# Designing a minibinder against the GpW protein of Caulobacterales

An alanine near the end of a helix marks the site considered here on the GpW protein of Caulobacterales. Its side chain is only a methyl group, yet leucine, phenylalanine and methionine side chains of the starting 76-residue minibinder gather around it. All structures and binding effects described here are computed, and none is a laboratory measurement.

Target sequence: MTEAELNAGIDALTAAIASGELKVSYAGRTVEYRSIDELIRARDVLRGDLGRLSSNGVQRSRIIKTTVLM

Starting binder: MPIPKKAAIILKAADKNPGPFGNLRKKVEKALTTAQQGQTKTAETIVDKFVKNFKKNAKKMDDNPAKKLAKELDKA

Structure prediction before any mutation:
Amino acid sequence: MTEAELNAGIDALTAAIASGELKVSYAGRTVEYRSIDELIRARDVLRGDLGRLSSNGVQRSRIIKTTVLM
Amino acid sequence: MPIPKKAAIILKAADKNPGPFGNLRKKVEKALTTAQQGQTKTAETIVDKFVKNFKKNAKKMDDNPAKKLAKELDKA
Repeated sequence: MTEAELNAGIDALTAAIASGELKVSYAGRTVEYRSIDELIRARDVLRGDLGRLSSNGVQRSRIIKTTVLM
Repeated sequence: MPIPKKAAIILKAADKNPGPFGNLRKKVEKALTTAQQGQTKTAETIVDKFVKNFKKNAKKMDDNPAKKLAKELDKA
């Protein structure tokens, strides 16, 4: 998934958690989840994917690299 | 007829955070439209149910915008 698709999915899942809606559409797909806990887990997966893309392709200017790059 | 206070709080929060609160905005707007069609007490009751459910889910979300909205709704 692209960074834009991951962000859209995270937003859609966040809105669903806040409202209690279990049916979520993002990236051209519609998924019905079983619970709020499942929505949270799905969002955590997408957030992890987003973090891996940011680490691999683009470094954010506010990332502190001193400790990591020793 | 005046908009329920908690409905106004949700709509204001959704203006600042349209992604996270977009579904809540839609639910509140639908409830207000229904109330304008002759069921004025029903909007407040429906919005109270949305608030109760949101506060429960906000504890699971652990998101700063959701924590702030939950606090504002508690004050109302």

That alanine is target A18, flanked by I17 and S19, with R43 and R47 on another helical stretch. Every swap is made in the binder and compared with the reference, the best design so far, which is initially the starting binder.

## Trial 1. M61R

Introducing M61R sharply decreases the binder's predicted affinity. In the reference, M61 on binder helix 3 rests against target I17 and A18 and forms a backbone hydrogen bond with target R43. With arginine, no reliable binding arrangement emerges, plausibly because a positive charge suits neither the nonpolar patch nor the nearby arginine.

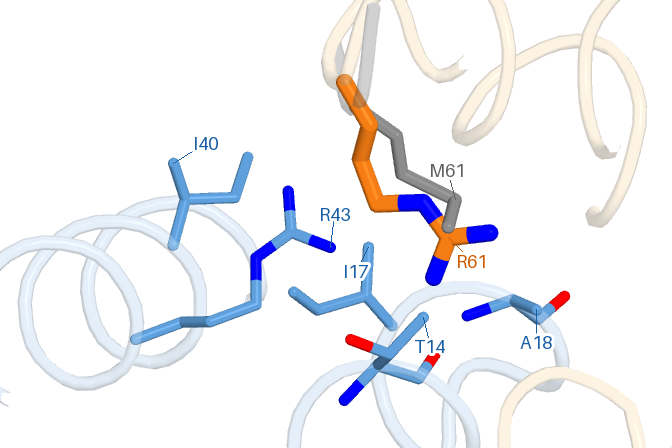
M61R laid onto the earlier pose, with the old side chain gray, the new one orange, and target T14, I17, A18, I40 and R43 blue. Only one of the repeated predictions is pictured each time, with dashes for its possible hydrogen bonds; the description keeps to bonds found in a majority of the models.

## Trial 2. N23I and M61F

Assessed with N23I and M61F, the binder is predicted to underperform the reference by a wide margin. N23, on binder helix 2, lies against target A15 and hydrogen bonds to target S19. Isoleucine cannot make a side-chain hydrogen bond, and phenylalanine puts a rigid ring where methionine was flexible. The variant cannot be placed with confidence, and either swap could be responsible.

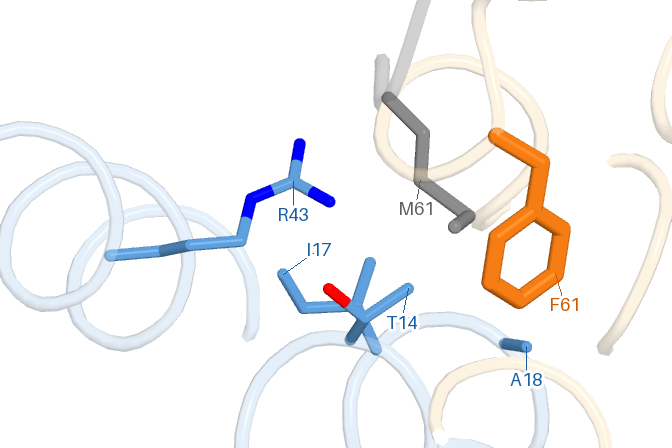
M61F superimposed on the earlier pose, beside target T14, I17, A18 and R43.

## Trial 3. L24K

Per the model, L24K probably lowers affinity greatly. L24, on binder helix 2, covers target A18 and S19, whereas the lysine variant has no convincing bound position. Burying a charge against a methyl group is the likely cost.

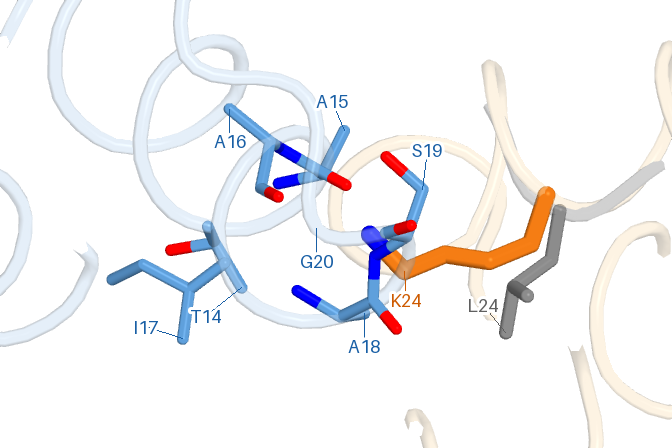
L24K laid onto the earlier pose, along target residues T14 to G20.

## Trial 4. M61F

Swapped into the reference alone, M61F severely impairs predicted binding. The complex is again uncertain, so this swap suffices to explain trial 2, leaving the effect of N23I unknown. Hydrophobicity is apparently not enough: the space beside target I17 and A18 may need methionine's slender, flexible chain.

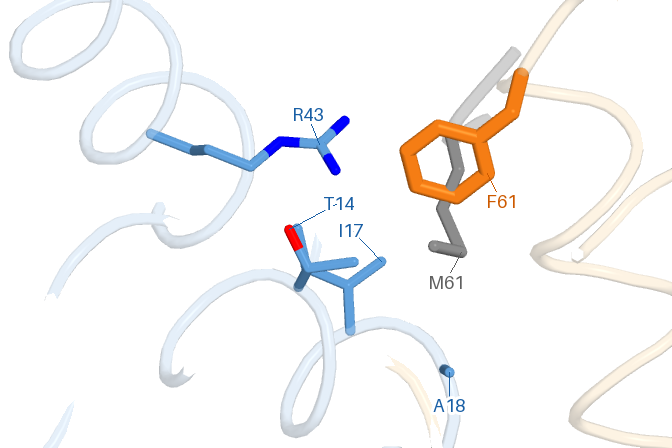
The single swap M61F on the earlier pose, with target T14, I17, A18 and R43.

## Trial 5. N53K and F54Y

Introducing N53K and F54Y greatly decreases computed affinity. On binder helix 3, N53 hydrogen bonds to the backbone of target S19, and F54 sits against target A18. The swaps bring a charge and a hydroxyl to this region, and no dependable complex results. This trial cannot separate their effects.

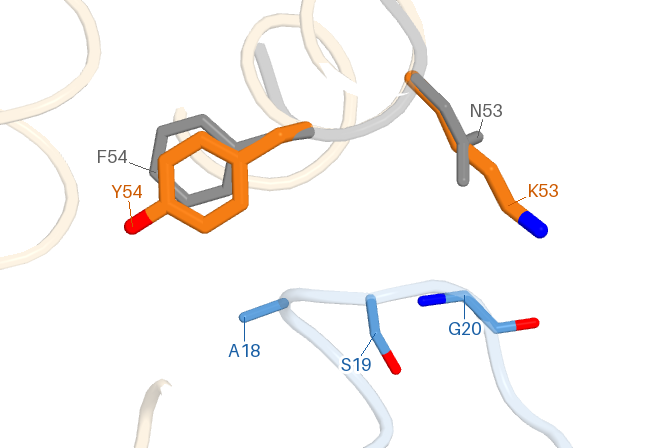
N53K and F54Y overlaid on the earlier pose, near target A18, S19 and G20.

## Trial 6. F50I

Assessed with F50I, the binder outperforms the reference in prediction. Position 50, on binder helix 3, makes no lasting target contact with either side chain, so contacts do not explain the gain. An adjustment of the binder's internal packing is one possibility. F50I joins the reference.

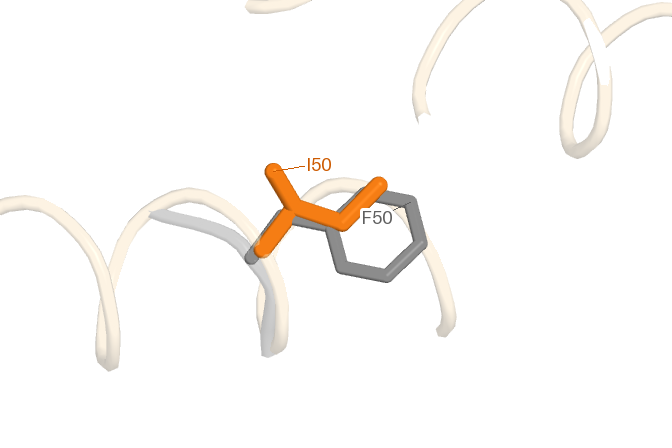
F50I, with no target residue near enough to be drawn.

## Trial 7. L24E

Per the model, L24E probably causes a large drop in affinity. Leucine's fit against target A18 and S19 gives way to an unresolved binding mode. Since both charges fare badly here, the cause is more likely the loss of a nonpolar side chain than the sign of the charge.

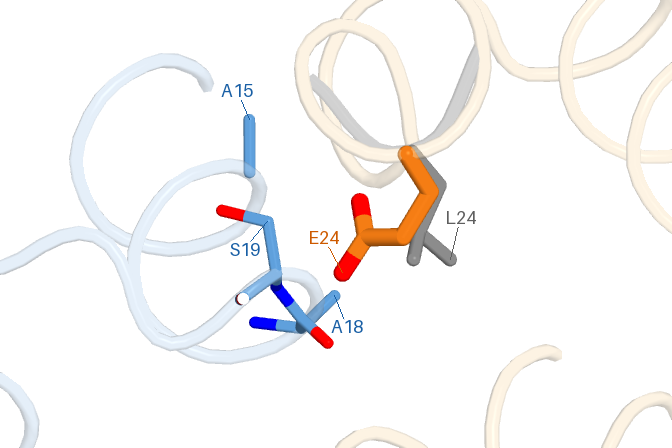
L24E placed on the earlier pose, facing target A15, A18 and S19.

## Trial 8. D63I

Swapped into the reference, D63I boosts predicted binding. D63, in a binder loop, forms salt bridges with target R43 and R47, while isoleucine only grazes target T14 and R47.

Its neighbours, however, gain contacts. Binder D62 pairs with target R47, binder K60 forms a backbone hydrogen bond with target R43, and binder M61 reaches target T14. In exchange, binder K27 and N53 lose their hydrogen bonds to the target S19 backbone, and binder N57 leaves target I36. The benefit seems to lie in this resettling more than in the isoleucine's own contacts. D63I is carried forward.

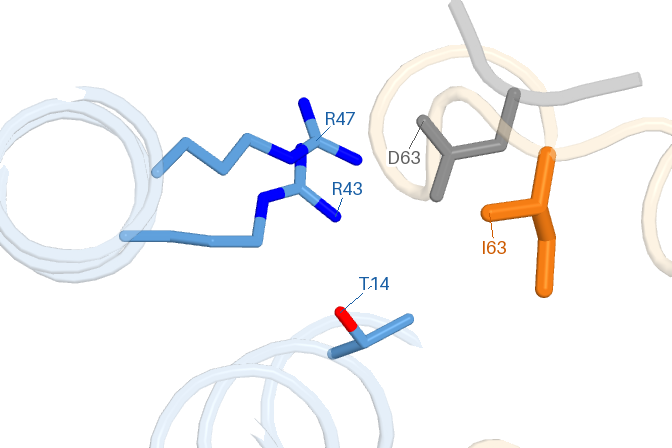
D63I with target T14, R43 and R47.

## Trial 9. N53E and F54Y

Introducing N53E and F54Y steeply decreases expected affinity. Binder N53 now only brushes target A18, against which binder F54 still rests, and the variant finds no trustworthy placement. As in trial 5, a charge at position 53 accompanies the tyrosine, so either swap, or their combination, may be at fault.

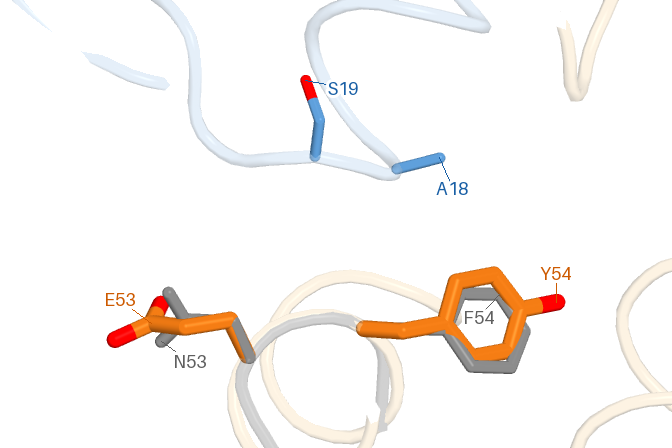
N53E and F54Y laid onto the earlier pose, beside target A18 and S19.

## Trial 10. F54I

Assessed with F54I, the binder is predicted to fall far short of the reference. The ring that meets target A18 is gone, and the bound arrangement becomes uncertain. The shorter, branched isoleucine probably cannot fill the same space.

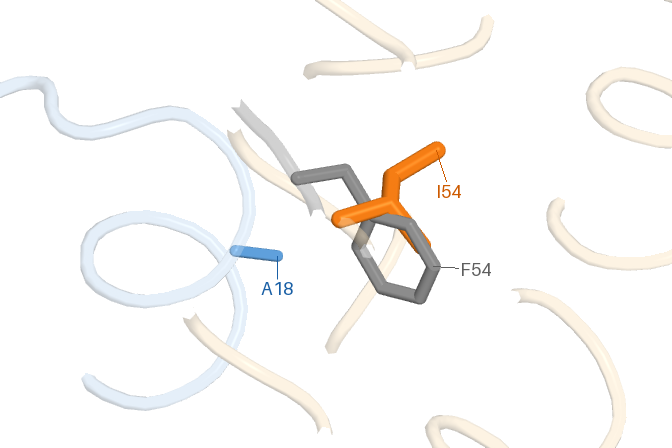
F54I superimposed on the earlier pose, with target A18.

## Trial 11. K27R and F54Y

Per the model, K27R with F54Y probably leaves affinity about unchanged. On binder helix 2, arginine preserves lysine's packing against target S19 and E21 and its salt bridge with E21. Tyrosine still meets target A18, and binder N53 regains its hydrogen bond to the target S19 backbone.

Tyrosine is thus tolerated, at least alongside R27, which casts suspicion on the charges at position 53 in trials 5 and 9. Neither swap is kept.

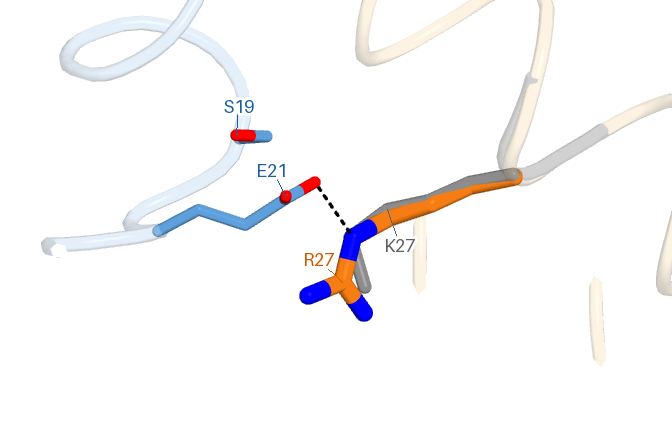
K27R with target S19 and E21.

## Trial 12. P20Y

Swapped into the reference, P20Y strongly impairs modelled binding. P20, in a binder loop, nestles against target D11 and T14, and its replacement leaves no well-defined complex. Proline's compact ring may hold the loop in shape, or tyrosine may be too large for the space.

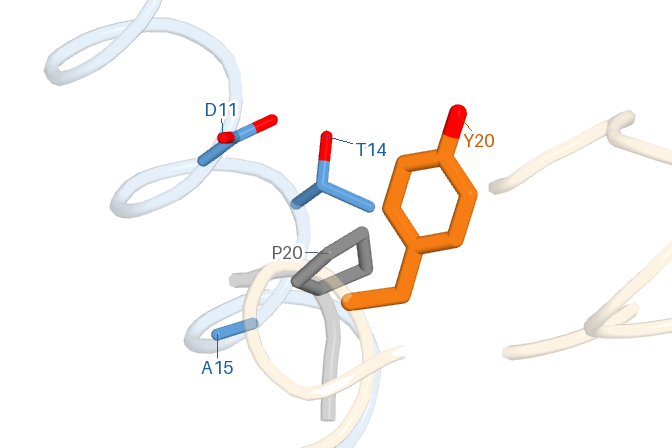
P20Y with target D11, T14 and A15.

## Trial 13. D62Q

Introducing D62Q decreases predicted affinity. This binder loop residue trades its salt bridge with target R47 for a hydrogen bond to target R43. Binder K60 gains a salt bridge with target D37, but the new contacts apparently do not repay the lost charge pair. D62 stays.

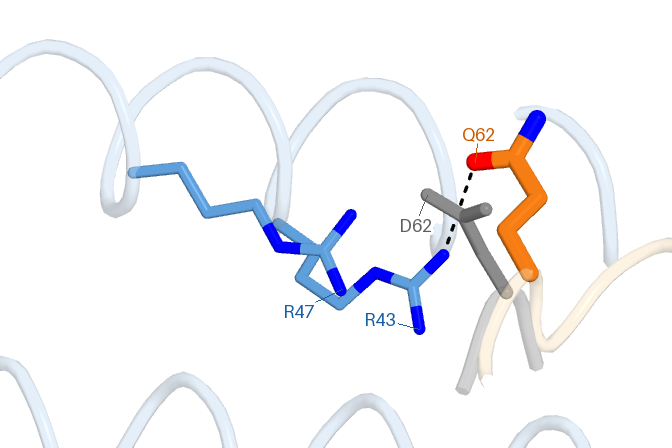
D62Q with target R43 and R47.

## Trial 14. L24E and N53Y

Assessed with L24E and N53Y, the binder is computed to underperform the reference heavily. Binder L24 covers target A18 and S19 in the reference, with binder N53 just reaching A18, but the variant has no credible placement. L24E is damaging alone in trial 7 and could account for this result, so little can be concluded about N53Y.

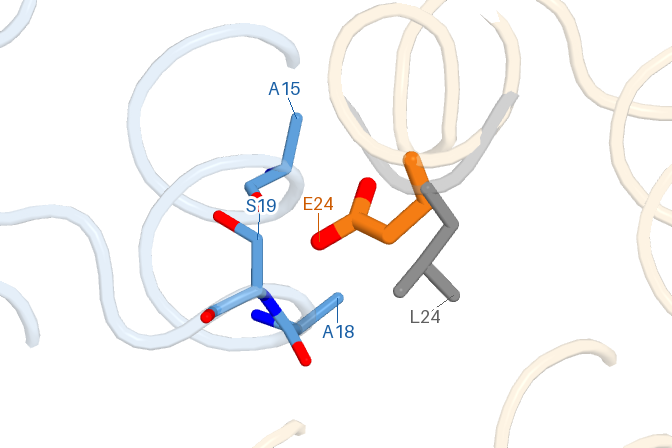
L24E overlaid on the earlier pose, near target A15, A18 and S19.

## Trial 15. G22L and N53I

Per the model, G22L with N53I probably boosts affinity. Position 22, on binder helix 2, skims target A15 both before and after, while position 53 moves from a glancing contact with target A18 to packing against target S19. That packing may help, and leucine may steady the helix better than glycine, but neither swap is tested alone. Both enter the reference.

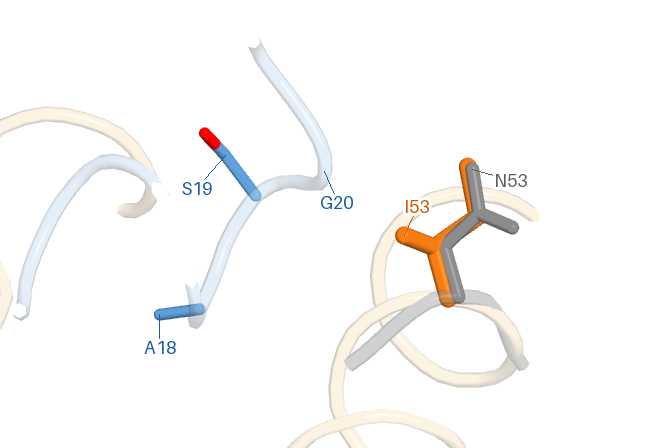
N53I with target A18, S19 and G20.

## Trial 16. I63D

Swapped into the reference, the reversion I63D impairs predicted binding. Aspartate recovers its salt bridges with target R43 and R47, and the earlier contacts of binder K27, N57 and K60 with target S19, I36 and D37, respectively, return. However, binder P20 leaves target D11, binder K27 loses its salt bridge with target E21, and binder K60 loses its backbone hydrogen bond with target R43. As in trial 8, position 63 appears to influence how the whole binder sits. I63 is retained.

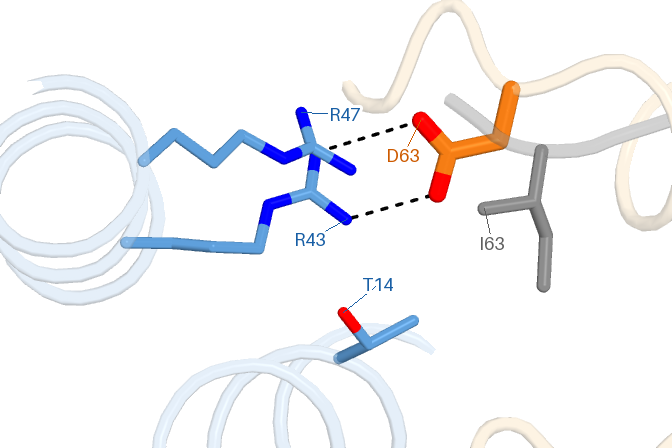
I63D with target T14, R43 and R47.

## The resulting design and what the target favors

The best design combines G22L, F50I, N53I and D63I. It is predicted to bind far better than the starting binder, with a confidently modelled interface.

Final binder: MPIPKKAAIILKAADKNPGPFLNLRKKVEKALTTAQQGQTKTAETIVDKIVKIFKKNAKKMDINPAKKLAKELDKA

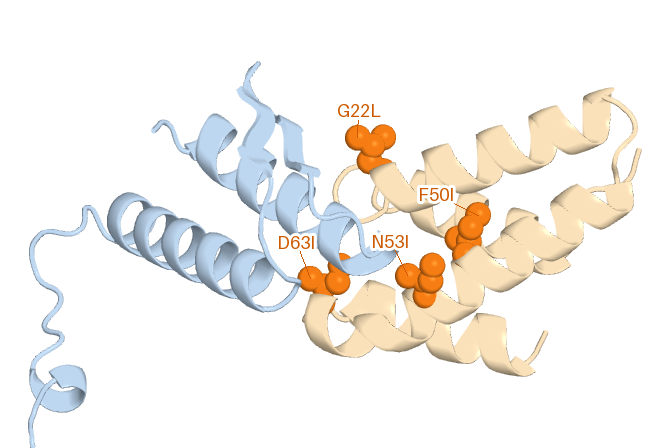
The whole final complex, with the target pale blue, the binder pale orange, and side chains that differ from the start as orange spheres.

The predictions favor a closely fitted, uncharged cover over target I17, A18 and S19. In the binder, this means leucine at 24, flexible methionine at 61 and an aromatic ring at 54. Isoleucine at 53 is favored together with leucine at 22, as is isoleucine at 50, outside the direct contacts.

Around this centre, the predictions favor binder P20 against target D11 and T14, a positive side chain at binder position 27 for target E21, and binder D62 for target R47. Binder N23 and N57 add hydrogen bonds to the target backbone, though their individual worth is untested.

They argue against a charge at binder position 24 and probably 53, arginine or phenylalanine at 61, isoleucine at 54, tyrosine at 20 and glutamine at 62. At 63 they prefer isoleucine to aspartate, which suggests that a salt bridge is worth keeping only when it suits the rest of the interface.